# A nanobody at the surface of thymic parvalbumin

A lysine on a helix of the target, thymic parvalbumin, offers a binder both a positive charge and a long hydrocarbon stem, with a leucine and a valine nearby.

Target sequence: MAITDILSAKDIESALSSCQAADSFNYKSFFSTVGLSSKTPDQIKKVFGILDQDKSGFIEEEELQLFLKNFSSSARVLTSAETKAFLAAGDTDGDGKIGVEEFQSLVKA

Starting nanobody: EVQLVESGGGVVQPGGSLRLSCAASGFFISDYDQYWYRQAAGIERELIASIEEDGKTNYVDSVKGRFTISRDNSENTMYLQMNSLRAEDTGLYYCASLLSDEEGGILRFKFYWGQGTLVTVSS

Here is the predicted structure of the unmutated complex.
Amino acid sequence: MAITDILSAKDIESALSSCQAADSFNYKSFFSTVGLSSKTPDQIKKVFGILDQDKSGFIEEEELQLFLKNFSSSARVLTSAETKAFLAAGDTDGDGKIGVEEFQSLVKA
Amino acid sequence: EVQLVESGGGVVQPGGSLRLSCAASGFFISDYDQYWYRQAAGIERELIASIEEDGKTNYVDSVKGRFTISRDNSENTMYLQMNSLRAEDTGLYYCASLLSDEEGGILRFKFYWGQGTLVTVSS
Repeated sequence: MAITDILSAKDIESALSSCQAADSFNYKSFFSTVGLSSKTPDQIKKVFGILDQDKSGFIEEEELQLFLKNFSSSARVLTSAETKAFLAAGDTDGDGKIGVEEFQSLVKA
Repeated sequence: EVQLVESGGGVVQPGGSLRLSCAASGFFISDYDQYWYRQAAGIERELIASIEEDGKTNYVDSVKGRFTISRDNSENTMYLQMNSLRAEDTGLYYCASLLSDEEGGILRFKFYWGQGTLVTVSS
């Protein structure tokens, strides 16, 4: 399943263009602009599965650093500050990773 | 086998300069994105500079105008020129490359890291 089966290419382009500069990424505005915050829980779960590249059931810090690459292979990696802020926002139980339920809450936040 | 080896670290006075090198083997640096990270004492490793496959560069604000990432594809080596060094630039500097491959039709990314080279800026 490709991410464009769920999210429109136009919305992806808009979201990526608004965070091209280092340290300009904000997860809340990104999820809204890319159109994920308006999707059903099942659709959000499918996107989670794409982000979970090693199929561990969790998004870990290294995978989160590569977050934008899942939307376009030419996108930048997140800075360390962006990655830590994103992880801190999603990792509500403090285990250093984001599960599917945490991800769904993060998207709707 | 993918391998990255940093060199060029050392002790320098504030305001001084150093040039770090990162020699790559097992892949062509022109095919992938290249990065410099640093780790100061008591702080987690942080991205400071990147050079993308197409040559586009990015820097964090704390190093903009002072540090320059570059590469020499014929030597398969990337560089970090560090000018106007400050005490807060002290740390362990790592080069990293983000390689990709396809397994089962899925594009996957993986960072490969060097072991680091120490930069000390002290008076």

All structures and outcomes here are computed at a predicted interface, not measured. Numbering runs sequentially along each chain and follows no antibody scheme.

That lysine is target Lys69. Initially, binder Asp33 forms a salt bridge with it, while Leu98 and Phe109 lie against it. Binder Tyr35 rests on target Val77, and binder Phe111 meets target Glu62, Gln65 and Leu66. Every substitution is made in the binder, on the current lead: the best design so far, beginning with the starting nanobody.

## The CDR loops around target Lys69

Q: What follows from changing aspartate 33 to tyrosine, tyrosine 35 to lysine and phenylalanine 111 to leucine?

A: Predicted affinity falls sharply. The design has no reliable docked arrangement, so its contacts are unknown. It removes the acid paired with target Lys69 and the rings against target Val77 and Leu66, and any of these losses could contribute.

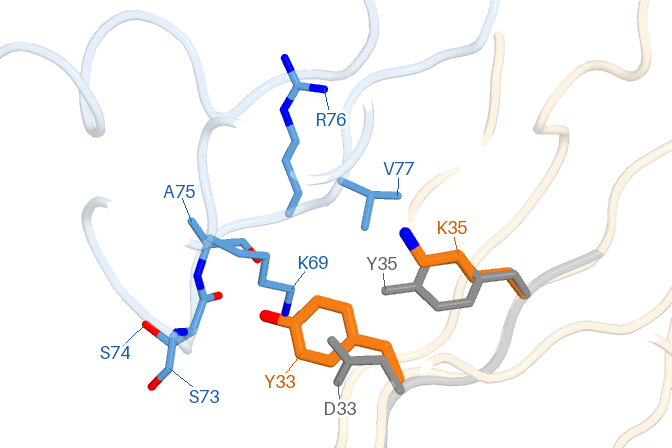
Aspartate 33 to tyrosine and tyrosine 35 to lysine are overlaid on the earlier pose, with old side chains gray, new ones orange and target residues, including Lys69 and Val77, blue. Throughout, dashed lines are the polar contacts of just the one model drawn; the text goes by what most predictions agree on, which may be fewer bonds.

Q: How does aspartate 33 to proline, in CDR1, fare?

A: It is predicted to improve binding and becomes the current lead. Pro33 only grazes target Lys69, but binder Glu52 takes over the salt bridge, and binder Leu107 gains a backbone hydrogen bond to target Gln53. The benefit may therefore be indirect.

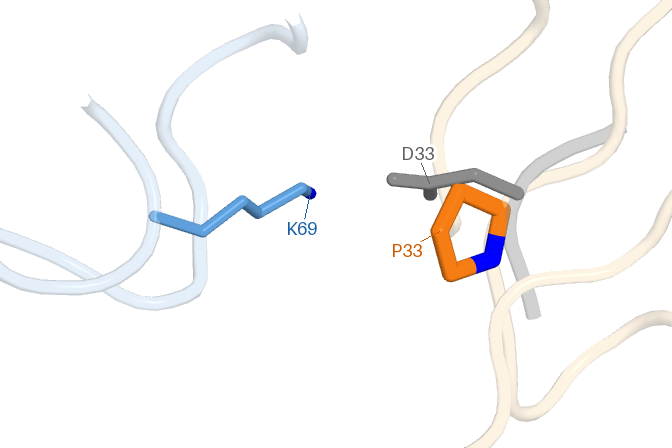
Aspartate 33 to proline is shown beside target Lys69.

Q: What about lysine 56 to tyrosine, leucine 98 to tryptophan and phenylalanine 109 to glutamate?

A: The calculation strongly disfavors this design and cannot place it with confidence. In the current lead, Lys56 hardly reaches target Gln20, whereas Leu98 and Phe109 in CDR3 both press against target Lys69. Crowding by tryptophan or loss of the phenyl ring could be responsible.

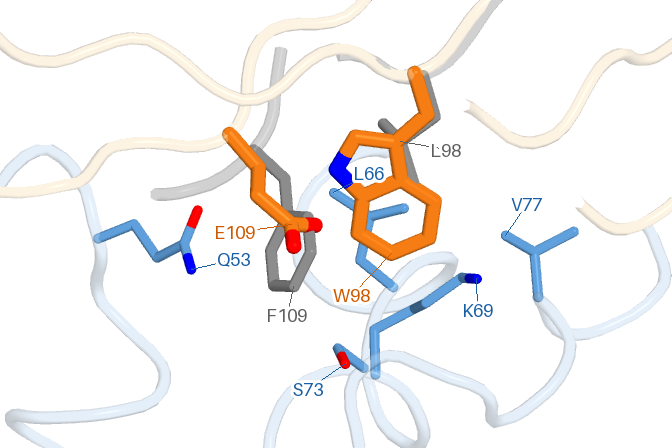
Leucine 98 to tryptophan and phenylalanine 109 to glutamate are overlaid on the earlier pose near target Gln53, Leu66 and Lys69.

## CDR3 along the target helix

Q: What does phenylalanine 111 to aspartate do?

A: It is predicted to diminish binding greatly, and no dependable pose emerges. Phe111 lies against target Glu62 and Leu66, so aspartate probably sacrifices nonpolar packing while bringing two negative charges together.

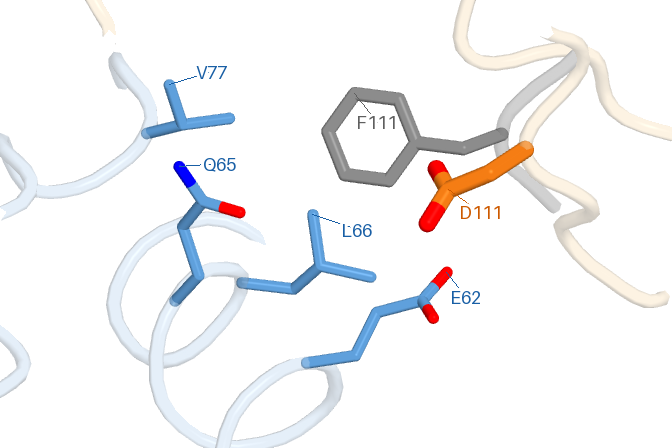
Phenylalanine 111 to aspartate is overlaid on the earlier pose near target Glu62 and Leu66.

Q: How does a design combining tyrosine 59 to phenylalanine, phenylalanine 109 to tyrosine and phenylalanine 111 to leucine compare?

A: Predicted affinity falls. Position 59 still just brushes target Ala22. Tyr109 keeps its predecessor's contacts, adding packing against target Gln53 and a hydrogen bond to the Lys69 backbone, while binder Arg108 replaces Leu107 in bonding to Gln53. Leu111, however, loses target Leu66 and scarcely reaches the helix, a plausible cause that this design does not isolate.

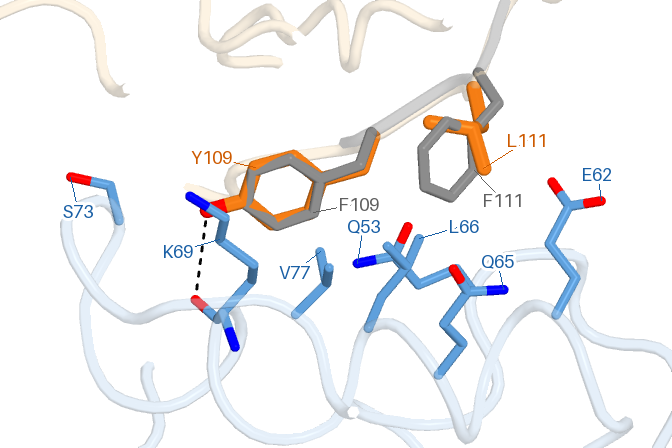
Phenylalanine 109 to tyrosine and phenylalanine 111 to leucine appear with target Gln53, Leu66 and Lys69.

## CDR2 near target Lys69 and Arg76

Q: What is the effect of glutamate 52 to arginine?

A: This substitution is predicted to impair binding severely, leaving no trustworthy model of the complex. Glu52 supplies the current lead's salt bridge to target Lys69. Arginine cannot, and is probably repelled by that lysine and nearby target Arg76.

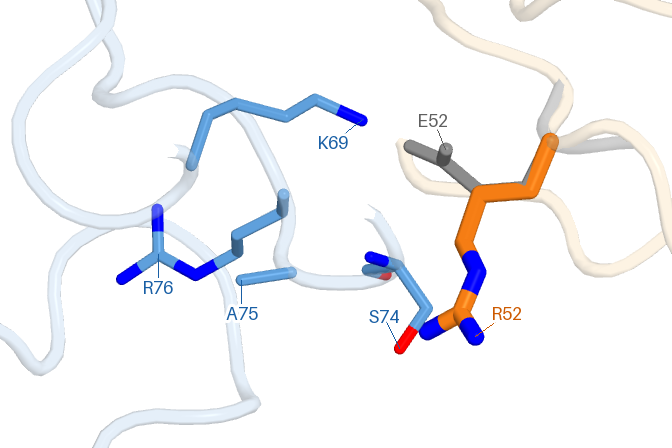
Glutamate 52 to arginine is overlaid on the earlier pose near target Lys69 and Arg76.

Q: What happens with proline 33 to aspartate, glutamate 52 to leucine and phenylalanine 109 to tyrosine?

A: Predicted affinity rises, and all three substitutions carry forward. Asp33 recovers the salt bridge to target Lys69 from position 52, where leucine now rests against target Arg76. Tyr109 stays on Lys69. Binder positions 107 and 109 lose their backbone hydrogen bonds to target Gln53, while binder Arg108 bonds to that residue's backbone. Keeping a salt bridge while adding packing may explain the gain, but no single substitution can be credited.

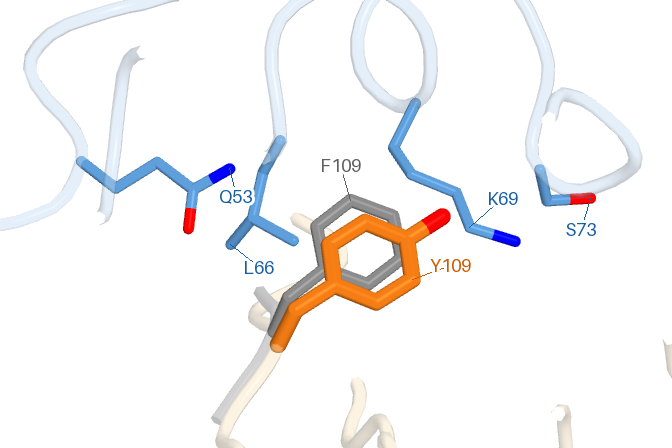
Phenylalanine 109 to tyrosine is shown among target Gln53, Leu66, Lys69 and Ser73.

## CDR3 beside target Gln53

Q: How does the calculation treat arginine 108 to threonine?

A: Predicted affinity stays about level, and the current lead is kept. The hydrogen bond to the backbone of target Gln53 disappears, while binder Leu47 gains contact with target Thr79.

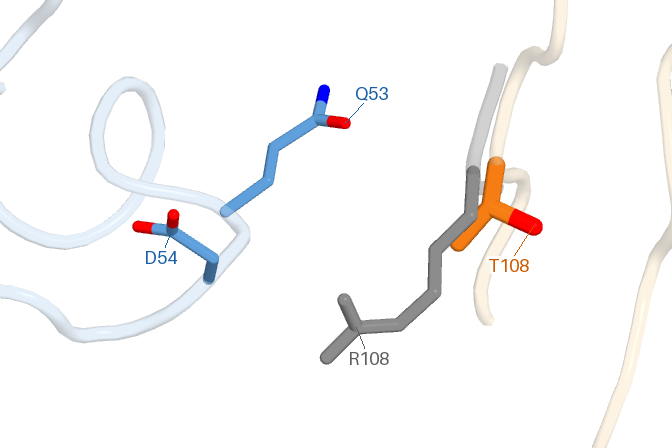
Arginine 108 to threonine appears near target Gln53 and Asp54.

Q: And arginine 108 to lysine?

A: Predicted binding is essentially unchanged, so Arg108 stays. Lysine keeps the charge but makes no lasting target contact. Together, the two replacements suggest that the arginine's hydrogen bond contributes little.

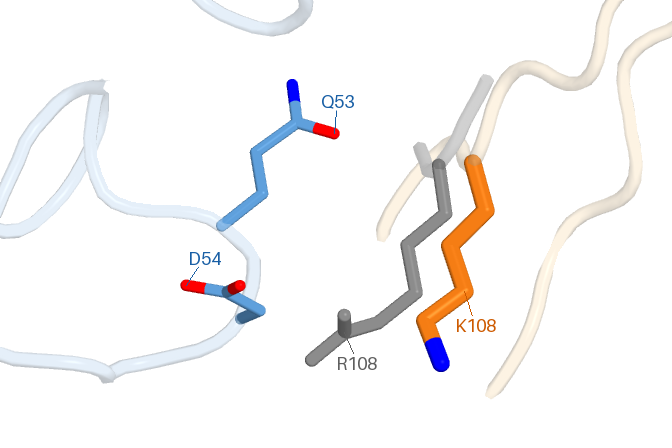
Arginine 108 to lysine appears near target Gln53 and Asp54.

## CDR2 beside target Ala22

Q: What comes of asparagine 58 to aspartate, leucine 107 to lysine and phenylalanine 111 to methionine?

A: The calculation rates this design about equal to the current lead, which remains. Asp58 keeps the hydrogen bond to the backbone of target Ala22 and adds packing there. Lys107 settles against target Ser73, which leucine only skims, and binder Leu47 meets target Thr79. Met111 loses the ring's steady contacts, and binder Leu52 leaves target Arg76. Gains and losses may cancel.

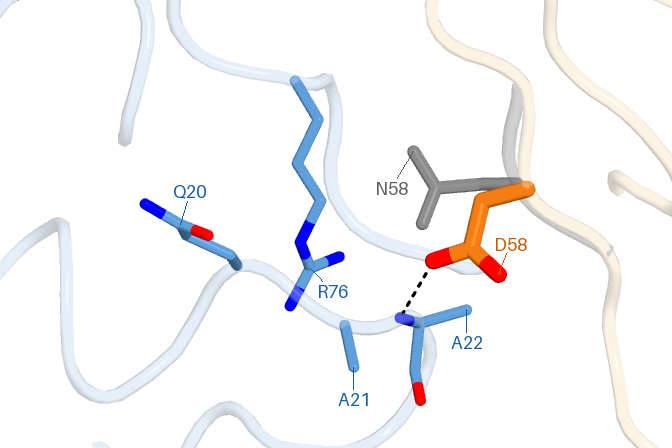
Asparagine 58 to aspartate is shown with target Gln20, Ala22 and Arg76.

Q: What does tyrosine 59 to phenylalanine do alone?

A: It makes little difference to predicted affinity and is not retained. Either ring only brushes target Ala22, so the hydroxyl seems dispensable. Binder Leu47 again picks up target Thr79.

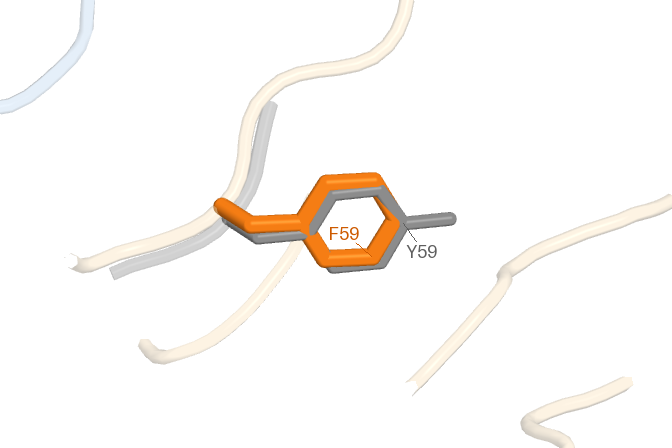
Tyrosine 59 to phenylalanine is shown with no target residue close enough to draw.

## CDR1, CDR3 and the surface from Leu66 to Val77

Q: How does tyrosine 35 to phenylalanine fare?

A: It is predicted to boost binding and joins the current lead. Both rings rest on target Val77, and binder Leu98 loses contact with target Lys69, so the contacts do not explain the gain. Possibly this nonpolar spot accommodates a hydroxyl poorly.

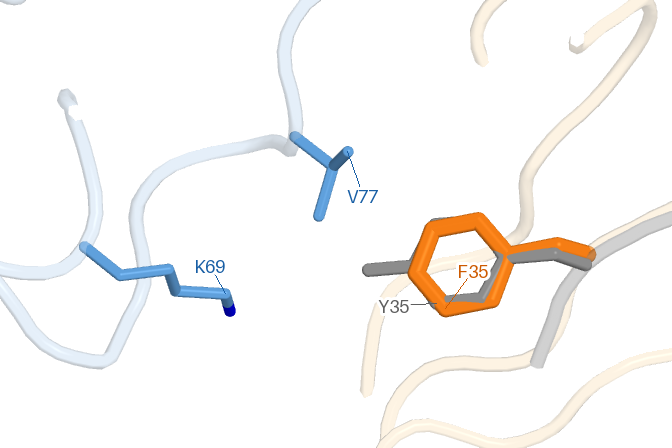
Tyrosine 35 to phenylalanine appears beside target Lys69 and Val77.

Q: What follows from phenylalanine 111 to threonine?

A: The calculation disfavors it. Phe111 now spans target Gln65, Leu66 and Val77, whereas threonine holds none of them, presumably for lack of reach. Binder Leu98 regains target Lys69 without making up the loss.

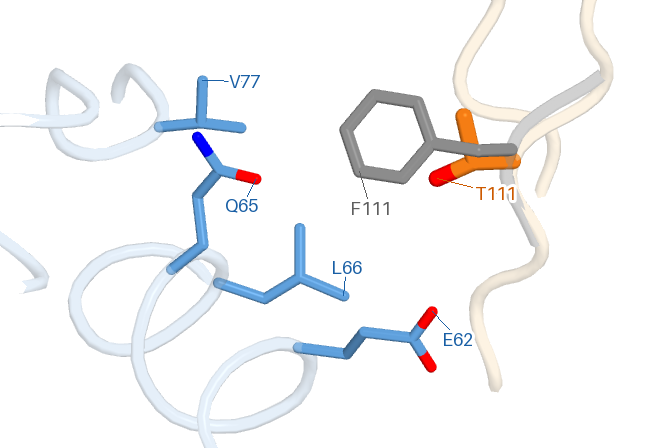
Phenylalanine 111 to threonine is shown with target Gln65, Leu66 and Val77.

Q: What about isoleucine 29 to valine, in CDR1?

A: Predicted affinity holds roughly steady, and Ile29 stays. Neither side chain has a consistent target contact, which probably explains why trimming one carbon matters little.

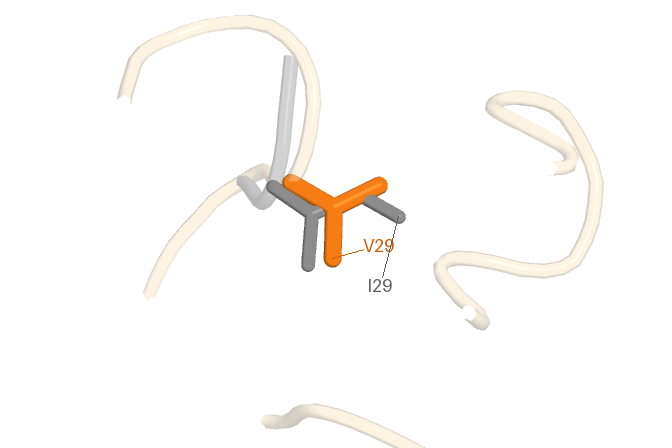
Isoleucine 29 to valine is shown with no target residue near enough to include.

Q: How does phenylalanine 111 to serine compare with the current lead?

A: Predicted affinity falls steeply. Small, polar serine gives up the packing against target Gln65, Leu66 and Val77, and likely leaves that patch uncovered.

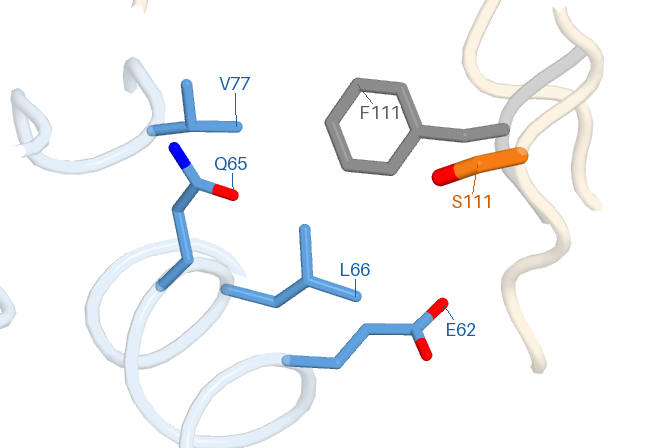
Phenylalanine 111 to serine appears with target Gln65, Leu66 and Val77.

Q: What is the effect of tyrosine 109 to histidine?

A: It is predicted to impair binding. Both residues lie against target Lys69, so the contacts give no clear reason. The smaller, more polar imidazole may be a poorer partner for the lysine's stem and charge.

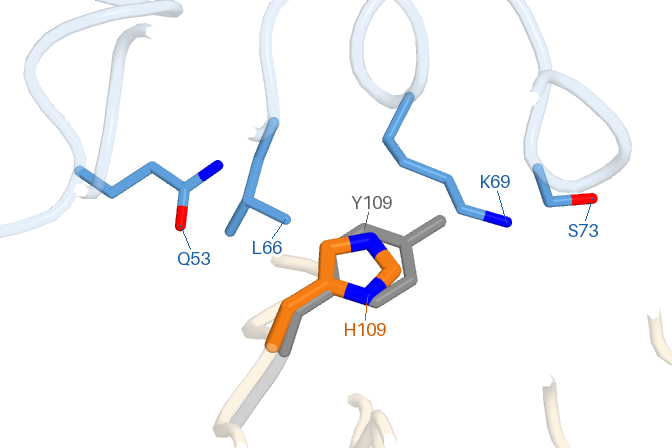
Tyrosine 109 to histidine is shown among target Gln53, Leu66, Lys69 and Ser73.

## The whole interface

The best design overall carries tyrosine 35 to phenylalanine, glutamate 52 to leucine and phenylalanine 109 to tyrosine, with Asp33 as at the start. The calculation strongly favors it over the starting nanobody, and its interface is modelled with moderate confidence.

Final sequence: EVQLVESGGGVVQPGGSLRLSCAASGFFISDYDQFWYRQAAGIERELIASILEDGKTNYVDSVKGRFTISRDNSENTMYLQMNSLRAEDTGLYYCASLLSDEEGGILRYKFYWGQGTLVTVSS

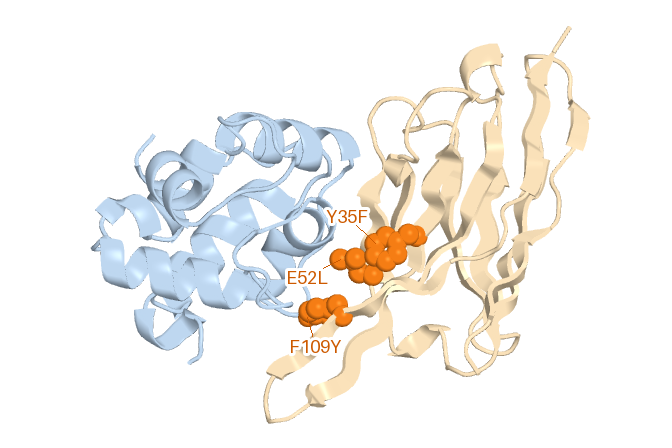
The final complex shows the target in pale blue and the binder in pale orange, with side chains that differ from the start as orange spheres.

The predictions favor a binder that gives target Lys69 an acidic partner, here Asp33, and an aromatic neighbor at 109, with tyrosine preferred to histidine. They also favor nonpolar cover: binder Phe35 on target Val77, and binder Phe111 across target Gln65, Leu66 and Val77. Binder Leu98 meets target Leu66 and binder Leu52 meets target Arg76, though neither leucine is tested alone. The framework adds a salt bridge from Glu44 to target Lys84 and hydrogen bonds to target Gln65 and Ser80.

Binder positions 29, 59 and 108 tolerate the substitutions tried. The clearest things to avoid, by these predictions, are small polar or acidic side chains at 111, and arginine at 52 in place of the acid that pairs with target Lys69.